# Changing a nanobody against a cyclophilin TM1367-like protein

The target is the cyclophilin TM1367-like domain-containing protein from a Nitrososphaerales archaeon.

Target sequence: MIPQNSMSRLNIAIEVYGKGRAEGEVFRHLAPITLNSLLRNMPLQGRAIRFRDQFVYVTSEIIVGVEKARKRFQKGEIGFISSNGALCFFLKDCEVAMPINLLGKITSGLDILVGARAGDVVSVTISQKT

Starting nanobody, numbered sequentially along the chain: QVQLVETGGGLVQAGGSLRLSCATSGFTLSENFLGWYRQAPGKERELVASIFKERPPQYADSVKGRFTISRDNAKNTISLEMNSLKPDDTAVYYCNIGRDPFDENGNWGQGTQVTVSS

Backbone model:
């Protein structure tokens, strides 16, 4: 039997065109309003923006506010930057200059995101995998 | 050739108010990330308030309800109205214009000192 918390868990696929695919899990309890908005706007497609070797993000038209945000992140975590509507993938442990909503974590293919360059086309979709 | 100049800082008693102004030239304010940051001695610079395009303004939890960011596209000015000031608000305040909140090629003013005495 799947616990009630696991029913609030969703898988996403992150395709970096020409380079490969990563997968992640997002959790409703971390930022329920942000996640619901993200899901309503899937699939997302945009060009990667890179902050050094620390994180990669893709902007969107999603408008949400700060929601249980934090400044410290671990390698592989997934966040949402409320100020510009960007889905963010952390490549290293880091501390950021502004709080970011936490959504989940990359479960496979982080190296694909580490290799993403500014301007790469990125597509993010809901995945129905276990 | 772009410029940002902050003004309006000074010494104020706790509970008082100040209005900071950032005069800008060479920017299209409606298309850029506009931020007010502050840095106290020995601390890292932190974002205090921001506007990006037509999105709602965003504020740090420490200033929410007390500070208001605004922009005037016709006058090329970004403002920060600061009310109910506390000694912890003491810092050098900088305006910033960039493509996004993490733009390393963003543009910074030279800053204006705000000192809040008890």
């Amino acid at each position: 039997m799947i616990p009630q918390n696991s029913m609030s868990r969703l898988n996403i696929a992150i395709e970096v065109y020409g380079k490969g695919r990563a997968e992640g899990e997002v959790f409703r309890h971390l930022a329920p309003i942000t996640l619901n908005s993200l899901l309503r706007n899937m699939p997302l497609q945009g060009r990667a923006i890179r902050f050094r070797d620390q994180f990669v993000y893709v902007t969107s038209e999603i408008i949400v506010g700060v929601e249980k945000a934090r400044k410290r992140f671990q390698k592989g975590e997934i966040g949402f930057i409320s100020s510009n509507g960007a889905l963010c993938f952390f490549l290293k442990d880091c501390e950021v200059a502004m709080p970011i909503n936490l959504l989940g974590k990359i479960t496979s293919g982080l190296d694909i995101l580490v290799g993403a360059r500014a301007g790469d086309v990125v597509s993010v979709t809901i995945s129905q995998k276990t | 050739q772009v410029q940002l100049v902050e003004t309006g800082g000074g010494l104020v008693q706790a509970g008082g108010s100040l209005r900071l102004s950032c005069a800008t030239s060479g920017f299209t304010l409606s298309e850029n990330f506009l931020g007010w940051y502050r840095q106290a001695p020995g601390k890292e610079r932190e974002l205090v308030a921001s506007i990006f395009k037509e999105r709602p303004p965003q504020y740090a939890d420490s200033v929410k309800g007390r500070f208001t960011i605004s922009r005037d596209n016709a006058k090329n000015t970004i403002s920060l109205e600061m009310n109910s000031l506390k000694p912890d608000d003491t810092a050098v305040y900088y305006c910033n214009i960039g493509r996004d909140p993490f733009d390393e090629n963003g543009n910074w003013g030279q800053g204006t000192q705000v000192t809040v005495s008890s």

All structures, and all verdicts on whether a change helps binding, are computed rather than measured.

## F33T

Does F33T compromise recognition of the target?

Result: Yes, predicted recognition is far worse than for the starting design, which remains the reference. F33 in CDR1 only grazes target S83 and M98, yet with threonine no reliable bound pose emerges. The ring may support the neighboring binding loops.

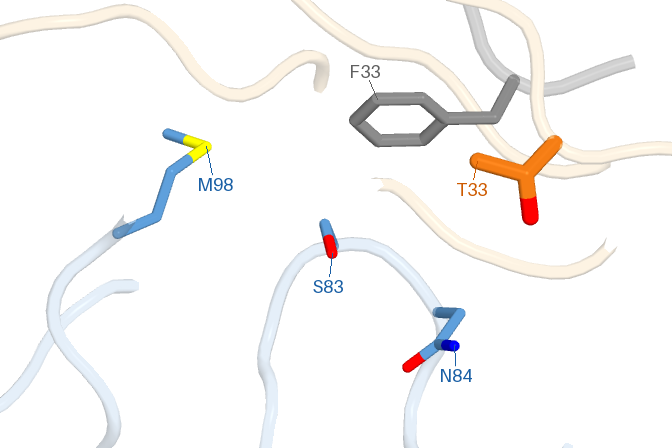
F33T near target S83, N84 and M98, with the old side chain gray, the new one orange and target residues blue. Dashes in these pictures mark polar contacts in a single prediction; a bond that most other predictions lack is treated as absent in the text.

## R55Y

Does R55Y make the binder stick better?

Result: No, predicted binding is worse. R55 in CDR2 hydrogen-bonds to the backbone of target S60, I62 and N84. Tyrosine adds packing on target I63, S83 and G85 but loses the I62 bond, and binder D100 loses its bond to target Y57. Arginine's multiple donors probably suit this backbone better than a ring does.

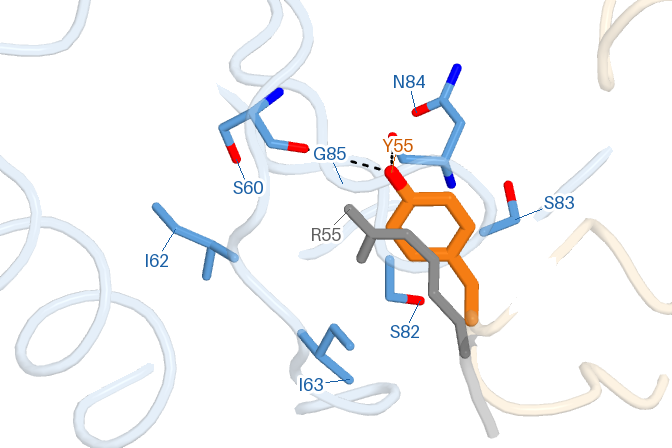
R55Y with target S60, I62, I63 and N84.

## Q58E

Is Q58E an upgrade over the reference?

Result: Yes, it is a predicted upgrade and becomes the reference. Q58 in CDR2 hydrogen-bonds to target S82 and packs against S82 and S83. Glutamate keeps all this and adds a bond to the S83 backbone, plausibly because both its carboxylate oxygens can accept hydrogen bonds.

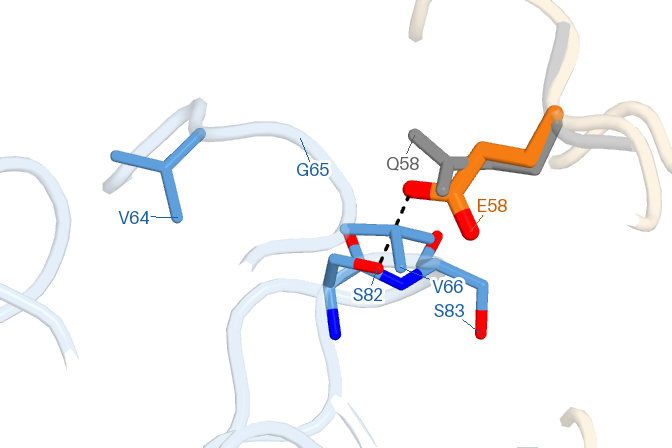
Q58E beside target S82 and S83.

## F52Q

Does F52Q impair recognition?

Result: Yes, predicted recognition suffers. Either side chain at this CDR2 position rests against target N84, but in the mutant, binder P101 no longer does. The rigid ring may help seat N84 between CDR2 and CDR3.

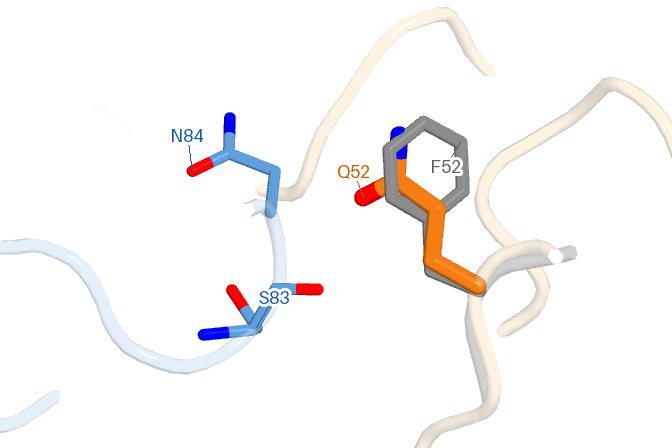
F52Q beside target S83 and N84.

## F102W

Would you expect F102W to tighten binding?

Result: No, predicted binding is much worse. F102 in CDR3 nestles among target F51, F55, I81, M98 and I100. Tryptophan reaches target Y57 but gives up M98 and I100, while binder P101 also loses its packing on M98. The larger ring seems to fit this hydrophobic pocket poorly.

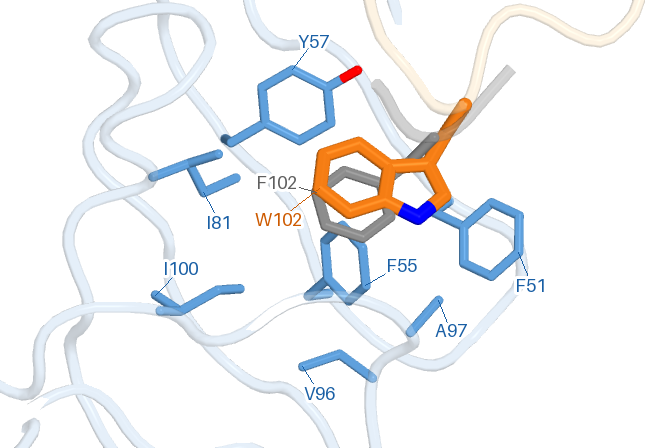
F102W among target F51, F55, Y57, I81 and I100.

## P101G

Does P101G improve on the reference?

Result: No, it is a large predicted downgrade. P101 in CDR3 lies against target N84 and M98, whereas glycine makes no lasting contact. Binder R55 also trades its bond to the target N84 backbone for one to S82, and binder E44 approaches the like-charged target E95. Proline probably supplies both packing and loop stiffness.

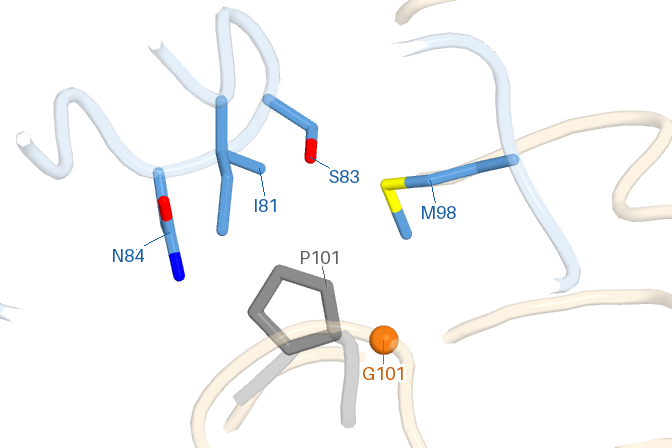
P101G near target I81, S83, N84 and M98.

## P101K

Is recognition compromised by P101K?

Result: Yes, severely, according to the prediction. Proline's fit against target N84 and M98 gives way to a mutant with no dependable pose. Like glycine, lysine lacks the compact ring that this position appears to need.

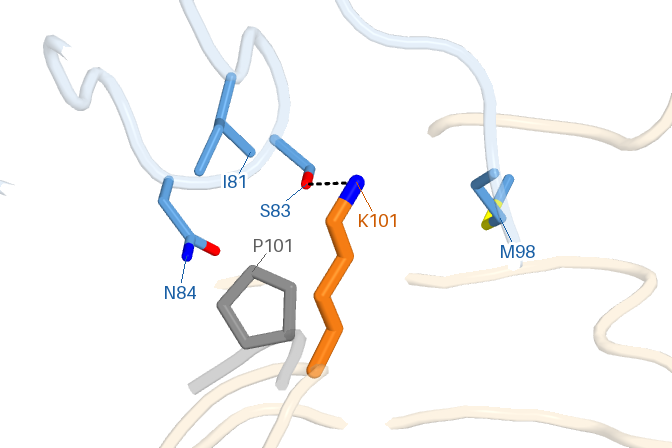
P101K near target I81, S83, N84 and M98.

## P56L

Does the binder hold on better with P56L?

Result: No, predicted binding weakens. P56 in CDR2 leans on target I63. Leucine is also hydrophobic but keeps no steady contact, suggesting that proline's shape or backbone constraint matters more than greasiness.

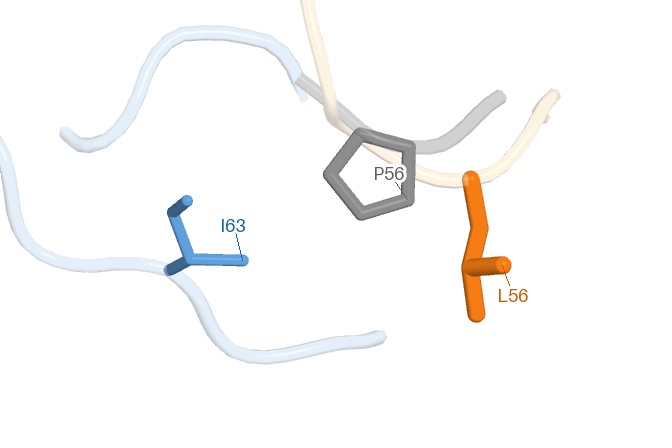
P56L near target I63.

## G106S

Is G106S a step up from the reference?

Result: Yes, it is a predicted improvement, and the reference now carries Q58E + G106S. Neither residue at this CDR3 position touches the target consistently, so contacts do not explain the gain. Serine might steady the loop by restricting its backbone.

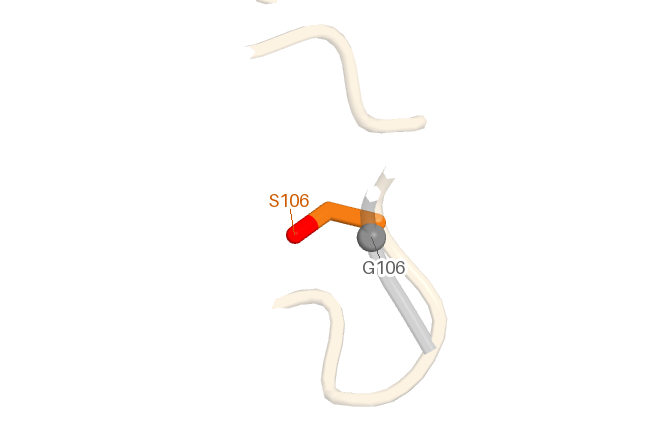
G106S, with no target residue close enough to draw.

## E58Q

Does E58Q, which restores the starting residue, harm recognition?

Result: Yes, predicted recognition falls sharply. Glutamine keeps the bond to target S82 and the packing on S82 and S83, but the S83 backbone bond disappears, and binder F102 slips off target I100. Glutamate is thus favored with or without G106S.

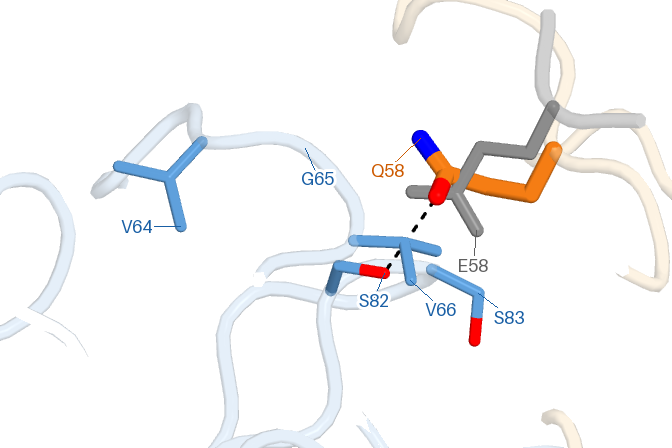
E58Q beside target S82 and S83.

## F102I

Will F102I give the binder a firmer grip?

Result: No, predicted binding is far worse. The mutant has no convincing pose to compare with phenylalanine's. A short, branched side chain probably cannot replace a flat ring against target F51 and F55.

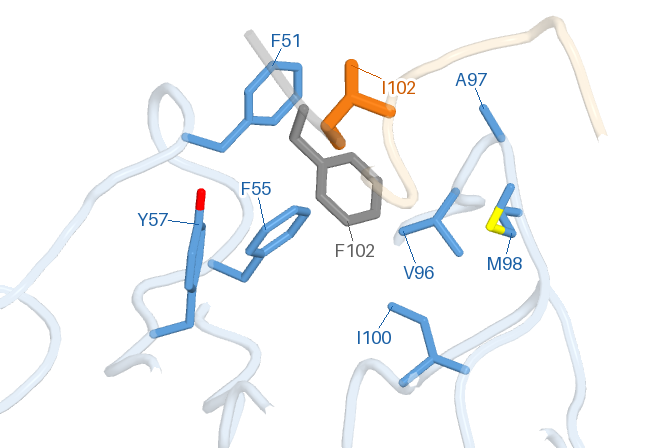
F102I among target F51, F55, M98 and I100.

## E104K

Does E104K outperform the reference?

Result: No, it is a major predicted downgrade. E104 in CDR3 forms a salt bridge with target R52 and packs on target F51 and R52. Lysine holds none of these contacts, and binder F102 loses touch with target I100. The reversed charge is likely repelled by the arginine.

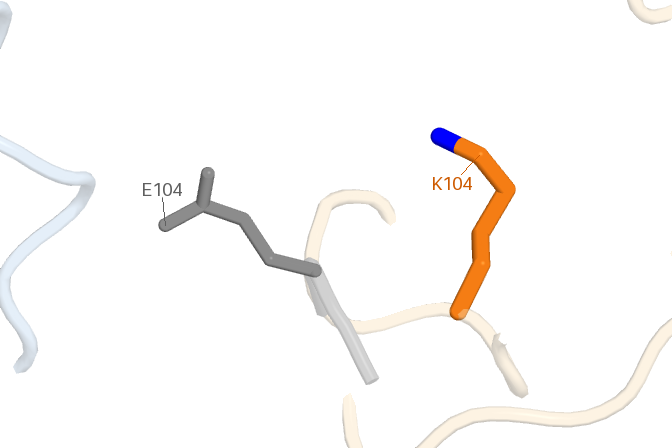
E104K, with the old binder laid onto the new pose and no target residue close enough to draw.

## F102L

Does F102L interfere with recognition?

Result: Yes, predicted recognition is far poorer. Where phenylalanine occupies the pocket from target F51 across to I100, leucine yields no trustworthy pose. Together with isoleucine, this suggests that hydrophobicity alone is insufficient here.

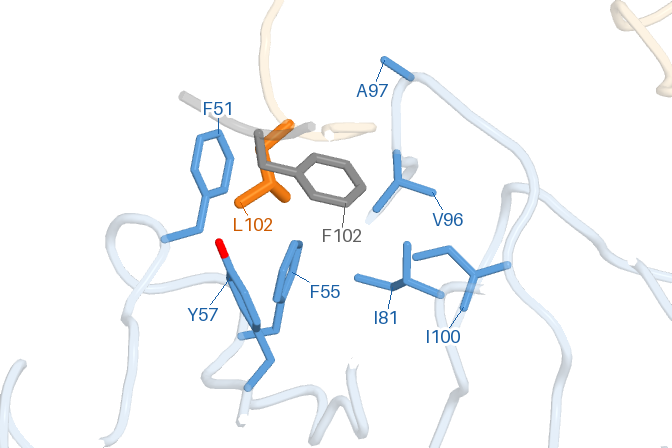
F102L among target F51, F55, I81 and I100.

## F33G

Does F33G help the binder stick?

Result: No, predicted binding drops steeply. As with threonine, no reliable pose is found. The ring's faint contact with target S83 and M98 hardly explains so large a loss, which again suggests a structural role.

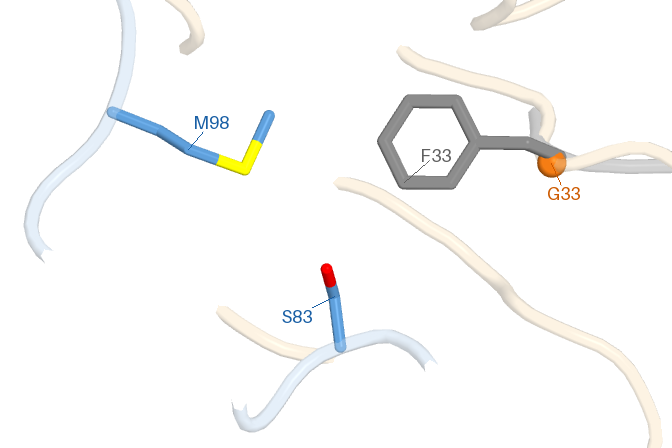
F33G near target S83 and M98, with the mutant laid onto the earlier design's pose.

## P56K

Is P56K an upgrade?

Result: No, it is a predicted downgrade. Lysine, like leucine, fails to maintain proline's contact with target I63. Since a charged and a nonpolar replacement both fall short, the missing proline ring is the likely cause.

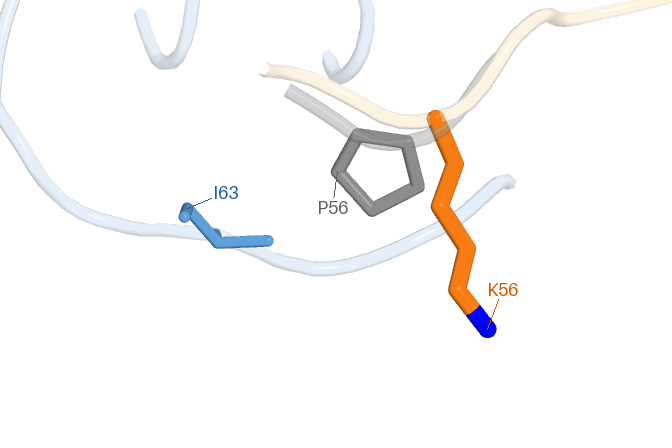
P56K near target I63.

## F102W with G106S present

Does F102W compromise recognition in this background?

Result: Yes, predicted recognition is again far worse. This time tryptophan keeps target M98 along with F51, F55 and I81, but it still picks up Y57 and misses I100. Retaining M98 does not rescue it, consistent with a mismatch in size or shape.

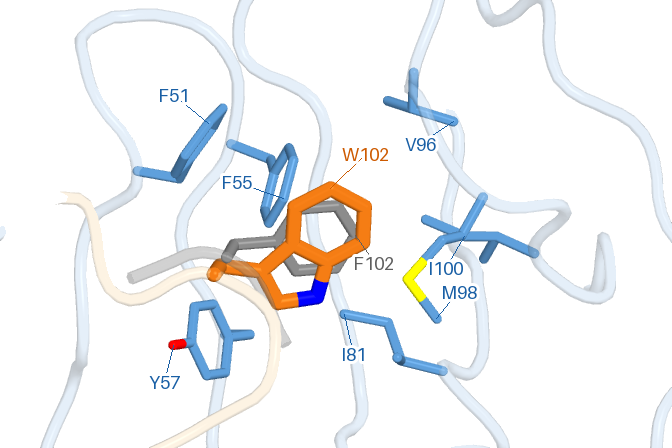
F102W among target F51, F55, Y57, I81, M98 and I100.

## The best design and what the target wants

The best design carries Q58E + G106S. It is predicted to bind far better than the start, with moderate confidence in the modelled interface.

Final sequence: QVQLVETGGGLVQAGGSLRLSCATSGFTLSENFLGWYRQAPGKERELVASIFKERPPEYADSVKGRFTISRDNAKNTISLEMNSLKPDDTAVYYCNIGRDPFDENSNWGQGTQVTVSS

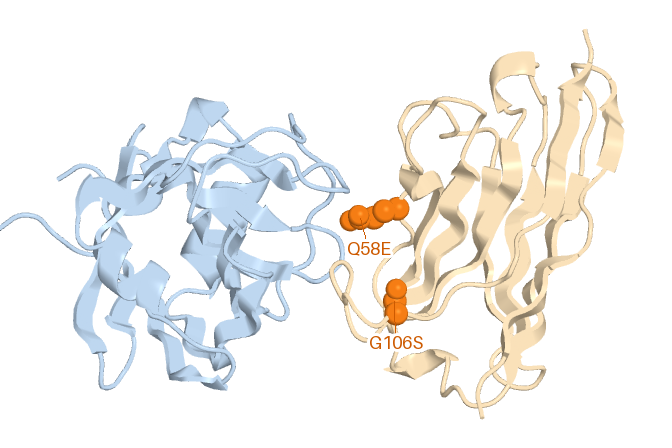
The whole final complex, with the target pale blue, the binder pale orange and side chains that differ from the start as orange spheres.

In CDR3, the predictions favor phenylalanine at 102 for the pocket formed by target F51, F55, I81, M98 and I100. Beside it, they favor proline at 101 against target N84 and M98, and glutamate at 104 opposite target R52. Serine is preferred to glycine at 106, despite making no steady contact. Binder D100 hydrogen-bonds to target Y57 and framework L47 rests on target M98, though neither was varied.

In CDR2, the predictions favor side chains that complement the target's loops: arginine at 55 for the S60, I62 and N84 backbone, glutamate at 58 for S82 and S83, phenylalanine at 52 against N84, and proline at 56 against I63.

They disfavor aliphatic or larger side chains at binder position 102, a positive charge at 104, and replacing either interface proline. They also argue against shrinking binder F33, however little of the target it touches.